# Designing a minibinder against Thermotoga Cmr5

The target is Cmr5, a subunit of the CRISPR Cmr complex from Thermotoga. The site is a mostly helical surface with both hydrophobic and charged side chains, and the binder is an 82-residue minibinder.

Target: MGTCLEVMKMKTLSLELAKLAMNLVEEVEKDKRDDYLRDVKGLGSMIVQNGLMGTILFLKKKGKNKVVDHLGKMIEHLTLEDGIVERLMENEFLDARTYLKAQIAALECAKWLKRCGEVLLGGEENETT

Starting binder: NKRAYAYALLLADVLQDYQKQGVDPDSAIDEVMDELEKILDKDSYKEIKKEVEEYKKKGFKSDDDFDEFIEALKELLKRLSQ

Co-folded model of the target and the binder:
Amino acid sequence: MGTCLEVMKMKTLSLELAKLAMNLVEEVEKDKRDDYLRDVKGLGSMIVQNGLMGTILFLKKKGKNKVVDHLGKMIEHLTLEDGIVERLMENEFLDARTYLKAQIAALECAKWLKRCGEVLLGGEENETT
Amino acid sequence: NKRAYAYALLLADVLQDYQKQGVDPDSAIDEVMDELEKILDKDSYKEIKKEVEEYKKKGFKSDDDFDEFIEALKELLKRLSQ
Repeated sequence: MGTCLEVMKMKTLSLELAKLAMNLVEEVEKDKRDDYLRDVKGLGSMIVQNGLMGTILFLKKKGKNKVVDHLGKMIEHLTLEDGIVERLMENEFLDARTYLKAQIAALECAKWLKRCGEVLLGGEENETT
Repeated sequence: NKRAYAYALLLADVLQDYQKQGVDPDSAIDEVMDELEKILDKDSYKEIKKEVEEYKKKGFKSDDDFDEFIEALKELLKRLSQ
């Protein structure tokens, strides 16, 4: 992997994350969108307070599989490493550099999931006949 | 339609992030305008393009200028969505 490619990816990450988050949020079934929106609104704060591993384990315990799946896909996109969320769920040790990188990525991913959820799903409460 | 303008508002957030990352304003605007052209109707895009070109002509002398541009773009998008 070239340093130039990583720099270009950082400079364009916001657009790529916005597009990816849009696609993921649109996958959410209509009857589950209110719960999903609530979950992604709090996702960033949860990561800050509990760390990435604590957040993933909590969400899995609460049955929030769609949120965990979306977060994992976006982390994989940013880090170019597959299976990070799965390894954390198996309580597999990641080296400190990989874990820190994944946690930084997770915070950015949570920001875009929240933004996309708010613009795509938040308007549904305001719709009338 | 509602999805197109939701995505357009997200693109305004993309511009704000690019500013914080130090991306060249002209490059950031060009990338976002390419996306807007794909998702908005011709008349809406033309109106946005006209506004964008006026701001580019003035130049972005400070972060406050670019913040003002982003807020103007969001307001225009909201008006066009009605």

All structures and binding effects here are computed, not measured. Each round makes replacements in the binder and is compared with the baseline, the best design so far.

## Round 1: Y7K

Y7, in the binder's first helix, rests against target K19 and M22. With lysine here, the design is predicted to bind better and becomes the baseline.

K7 keeps the M22 contact and forms a salt bridge with target E26. Lysine probably suits this spot because its hydrocarbon stem can lie against methionine while its tip reaches the acid.

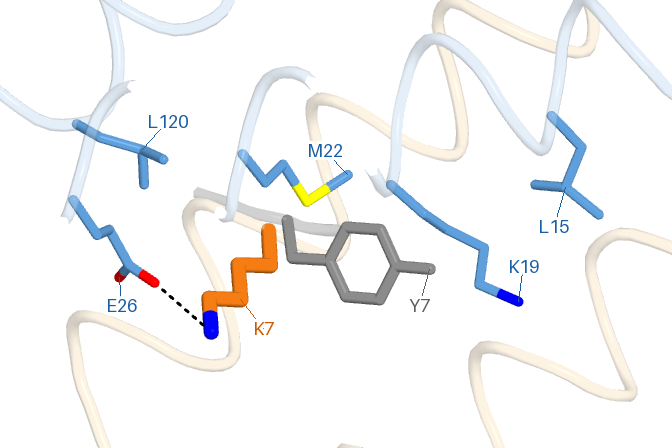
Y7K near target K19, M22 and E26, with the old side chain gray, the new one orange and target residues blue. Only one of the repeated predictions is pictured each time, with dashes for its possible hydrogen bonds; the text goes by what most predictions agree on, which may be fewer bonds.

## Round 2: L10Y/D17N

Both sit in helix 1. L10 nestles among target M22, R115, C116, V119 and L120, while D17 pairs with target K111 and R115, close to the like-charged E108. The predicted effect is strongly negative.

Y10 hydrogen-bonds to the backbone of target A18 but loses R115 and L120. N17 trades its salt bridges for a hydrogen bond to R115 and contact with target W112. Either the added bulk or the missing charge could be responsible.

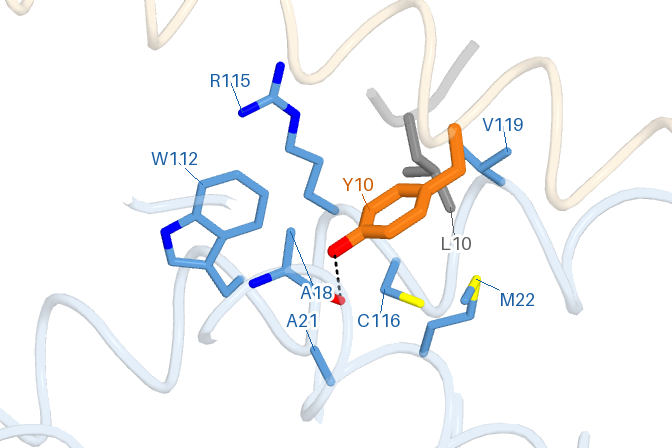
L10Y among target A18, M22, W112, C116 and V119.

## Round 3: K7V/V14A/Q21M

Along helix 1, K7 meets target M22 and E26, V14 touches target L15 and W112, and Q21 hydrogen-bonds to target S14 beside M10. This variant is predicted to bind far worse.

It has no reliable modelled placement. Losing a charge, hydrophobic bulk and a hydrogen-bonding group together may simply remove too much.

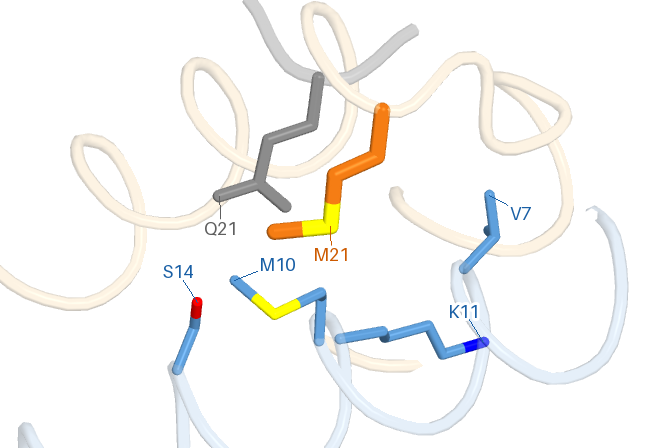
Q21M near target M10, K11 and S14.

## Round 4: A6F/D13E/E31A

A6 grazes target V119 and L120, D13 touches target W112, and E31, in helix 2, forms a salt bridge with target K11. Predicted binding is essentially unchanged, so the baseline stays.

F6 leans on V119, E13 retains W112, and A31 only brushes target L15. The lost salt bridge may be dispensable, or offset by the phenylalanine.

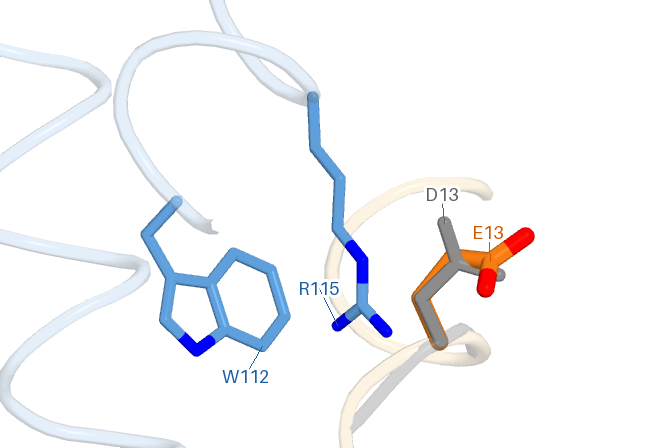
D13E beside target W112 and R115.

## Round 5: K2P/Y18P

K2 has no lasting target contact, while Y18 lies against target K11 and S14 and hydrogen-bonds to the K11 backbone. Here the predicted effect is heavily negative.

Neither proline engages the target, and binder Q21 loses its bond to S14. Proline lacks the backbone NH that helices rely on, so it may also distort helix 1.

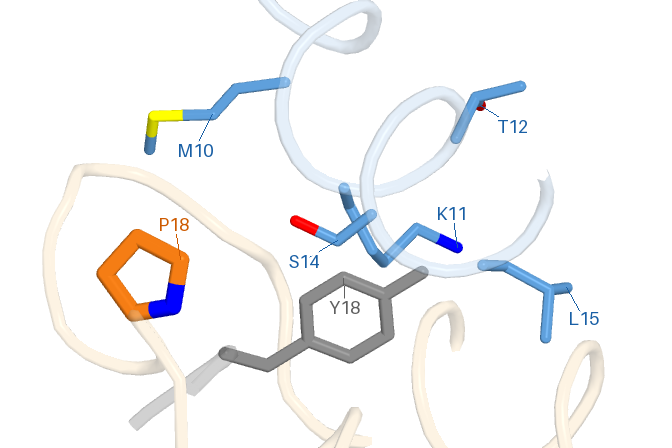
Y18P near target K11, T12 and S14.

## Round 6: R3Y/Q21W

R3 pairs with target E26 but sits near the like-charged R33. Q21 contacts target M10 and hydrogen-bonds to S14. The pair is predicted to bind worse.

Y3 reaches target L120, and W21 only skims target S14 and E108. The rings apparently fail to make up for the lost polar interactions.

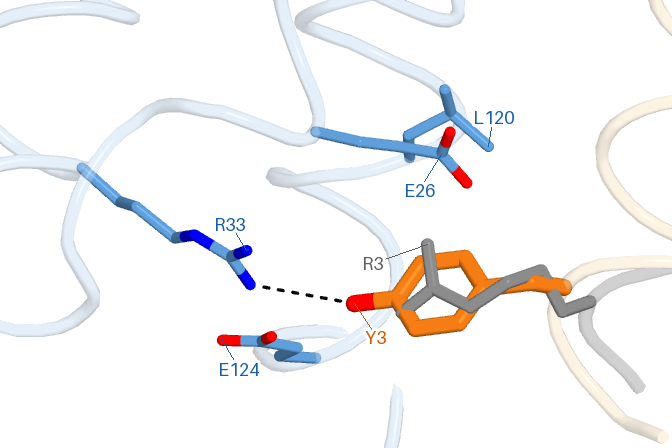
R3Y near target E26, R33 and L120.

## Round 7: K2H

K2, at the start of helix 1, has no steady partner on the target. The predicted effect of histidine is neutral, and the baseline stands.

H2 finds no partner either, suggesting that this side chain contributes little.

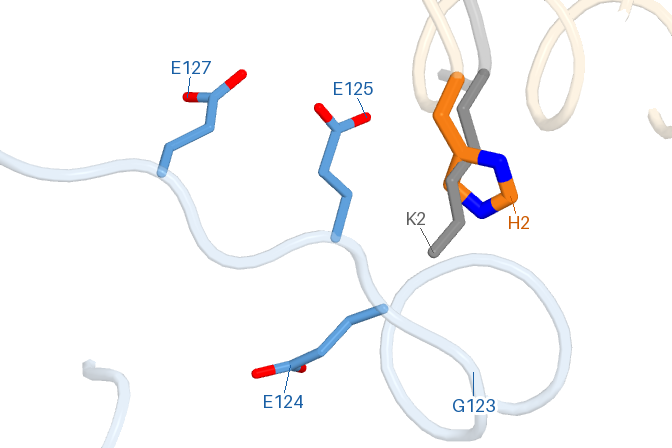
K2H near target E124, E125 and E127.

## Round 8: K7Y/D17N/Y18F

K7 bridges to target E26, D17 to target K111 and R115, and Y18 hydrogen-bonds to the backbone of target K11. The result is predicted to bind much worse.

No trustworthy pose emerges. Each replacement removes a charge or a hydroxyl, so the combined polar loss is a plausible cause.

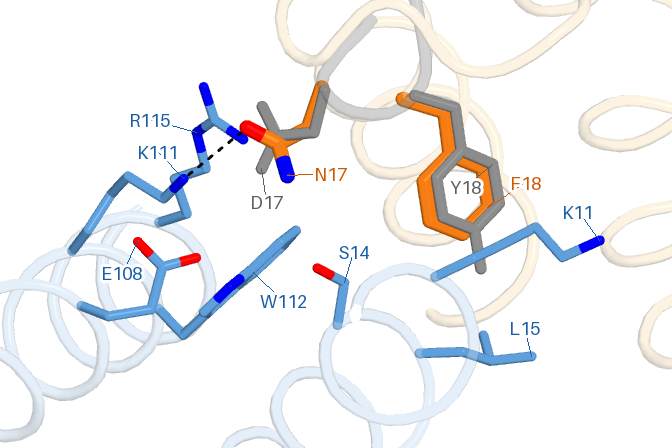
D17N and Y18F near target K11, S14, K111 and R115.

## Round 9: R3M/A6K

R3 lies between target E26 and R33, and A6 has only slight contact with target V119 and L120. The predicted effect is positive, and both replacements enter the baseline.

K6 lays its long chain across V119 and L120, while M3 lightly touches E26 and L120. Added hydrophobic contact, relief from R33 repulsion, or both may explain the gain. Binder K7 remains available to pair with E26.

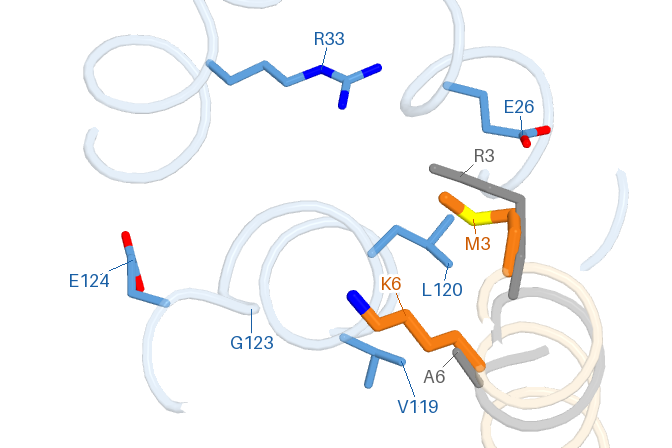
R3M and A6K near target E26, R33, V119 and L120.

## Round 10: L11Y

Binder L11, in helix 1, touches target M22. Tyrosine is predicted to bind about equally well and is not kept.

Y11 extends to target L15 and K19 too, but binder K6 loses target L120, so the changes may cancel.

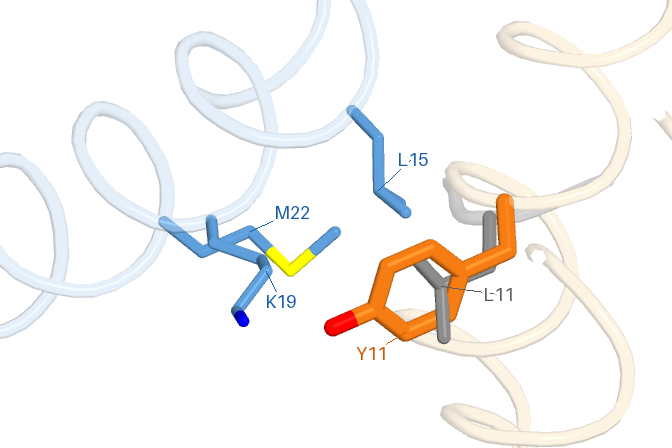
L11Y beside target L15, K19 and M22.

## Round 11: L11A/D17Y

L11 contacts target M22, and D17 holds salt bridges to target K111 and R115. Together, the replacements have a large negative predicted effect.

A11 hardly reaches M22, Y17 rests on target W112 without the salt bridges, and binder Q21 lets go of target S14. As in rounds 2 and 8, losing the acid at 17 is a suspect, though never tested alone.

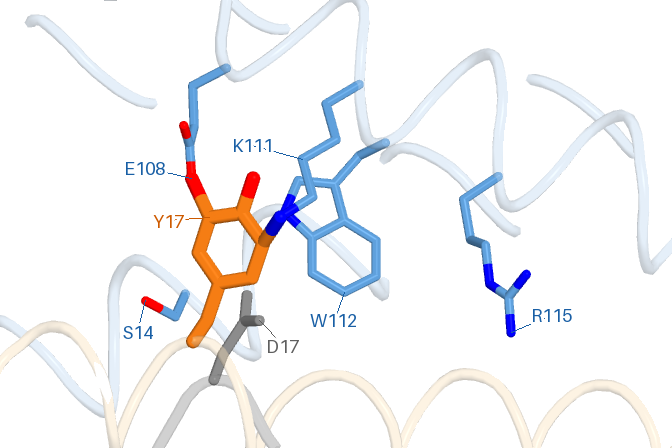
D17Y near target K111, W112 and R115.

## Round 12: Y18D/D64E/K78R

Y18 contacts target K11 and S14, whereas D64 and K78, in helix 4, have no stable target contacts. This design is predicted to bind better, and all three replacements carry forward.

D18 hydrogen-bonds to T12 in a target loop. Binder V23 shifts onto T12, and D17 gains target W112. With E64 and R78 still unengaged, the compact polar D18 is the likeliest contributor, although it is not isolated.

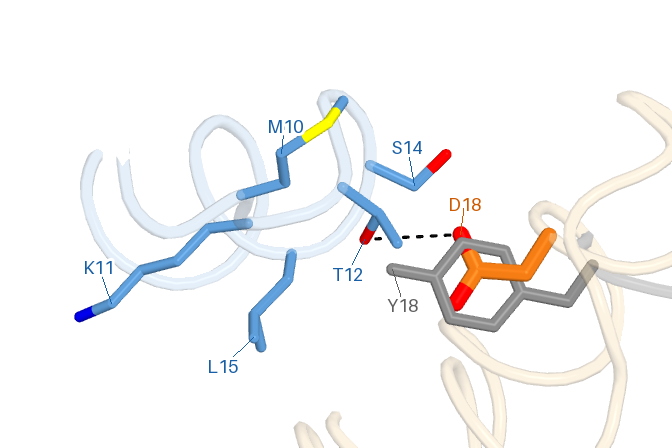
Y18D beside target K11, T12 and S14.

## Round 13: D17E/D34E

D17 pairs with target K111 and R115 and touches W112, while D34, in helix 2, has no regular partner. Predicted binding hardly moves, leaving the baseline in place.

E17 keeps the same partners and E34 gains none, though binder Q21 loses its bond to target S14. Charge seems to matter more than length at 17.

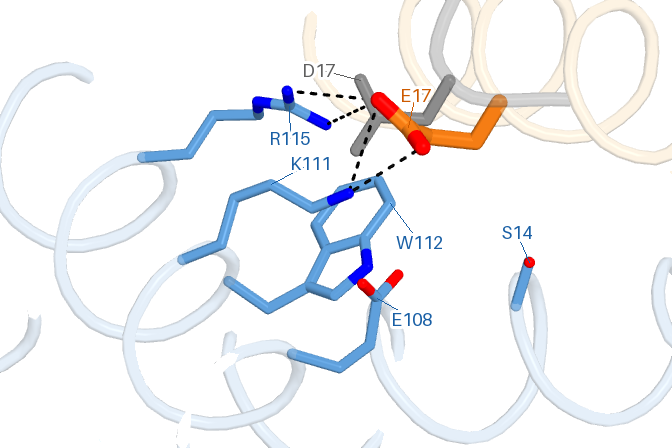
D17E near target E108, K111, W112 and R115.

## Round 14: D18S/E31F/E35A

D18 hydrogen-bonds to target T12. In helix 2, E31 touches target K11, and E35 contacts target L15 and pairs with K19. The predicted effect is sharply negative.

The binder shifts. F31 settles against target L15, E16 and K19, S18 and A35 make only faint contact, and binder L10 loses target R115 and L120. Lost polar anchors or the new ring may be displacing helix 1.

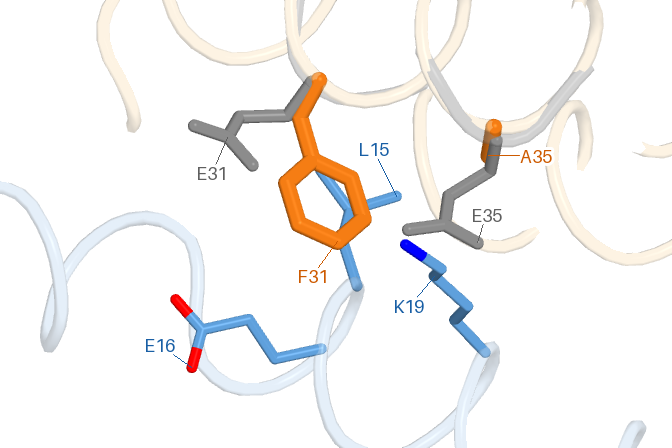
E31F and E35A near target L15, E16 and K19, with the old binder laid onto the new pose.

## Round 15: L11Y/K20E

L11 sits against target M22, and K20, also in helix 1, has no persistent target contact. The variant is predicted to bind much like the baseline, which is retained.

Y11 again spans target L15, K19 and M22, while E20 stays unengaged. The contacts don't explain why this wider reach brings no gain.

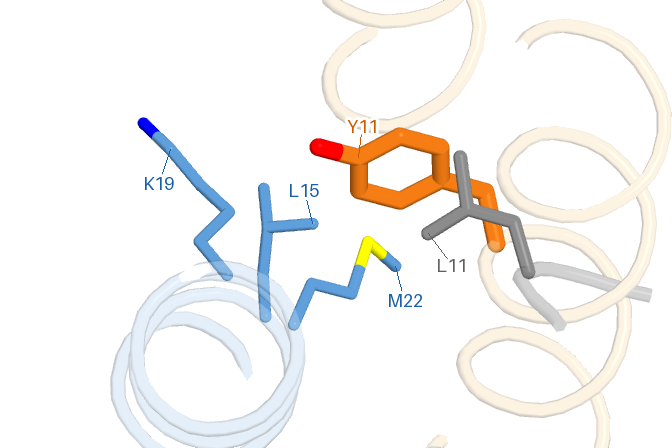
L11Y against target L15, K19 and M22.

## Round 16: L10V/D17E

L10 touches target M22, R115, C116, V119 and L120, and D17 pairs with target K111 and R115. The predicted effect is negligible, and neither replacement is adopted.

V10 keeps M22, C116 and V119. E17 retains K111 and target W112, losing R115 but also escaping target E108. A smaller aliphatic residue at 10 appears tolerable in this combination.

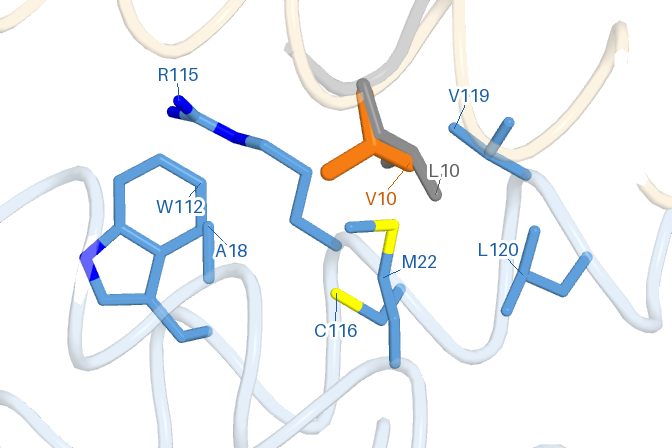
L10V among target M22, C116, V119 and L120.

## What this target wants

The best design comes from round 12 and carries R3M/A6K/Y7K/Y18D/D64E/K78R. It is predicted to bind far better than the start, with a confidently modelled interface.

Final binder: NKMAYKKALLLADVLQDDQKQGVDPDSAIDEVMDELEKILDKDSYKEIKKEVEEYKKKGFKSDEDFDEFIEALKELLRRLSQ

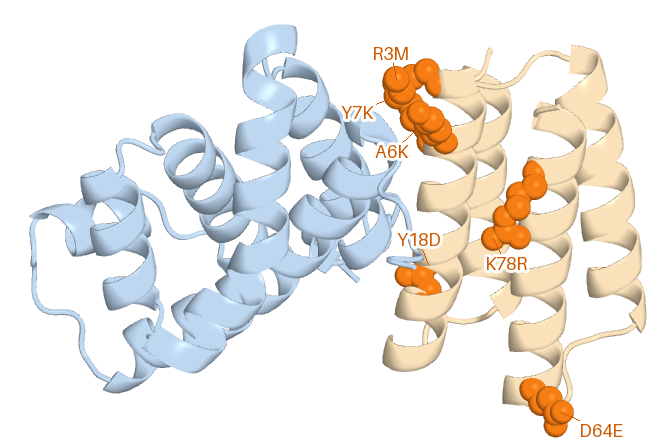
The final complex, with the target pale blue, the binder pale orange and side chains that differ from the start as orange spheres.

The predictions favor a first helix with a hydrophobic middle: leucine or valine at 10 facing target M22, C116 and V119, leucine or tyrosine at 11 against M22, and V14 against target L15 and W112.

Around that middle, they favor lysine at 7 for target E26, an acid at 17 for target K111 and R115, and aspartate at 18 for target T12. The M3/K6 pair suits the edge near target V119 and L120. Binder Q21 and E35 add polar links to target S14 and K19, while the side chains at 2, 20 and 34 seem to matter little.

The predictions argue against proline within helix 1, an uncharged residue at 17, tyrosine at 10, and stripping several polar anchors at once. These warnings all come from combined replacements, so individual blame remains uncertain.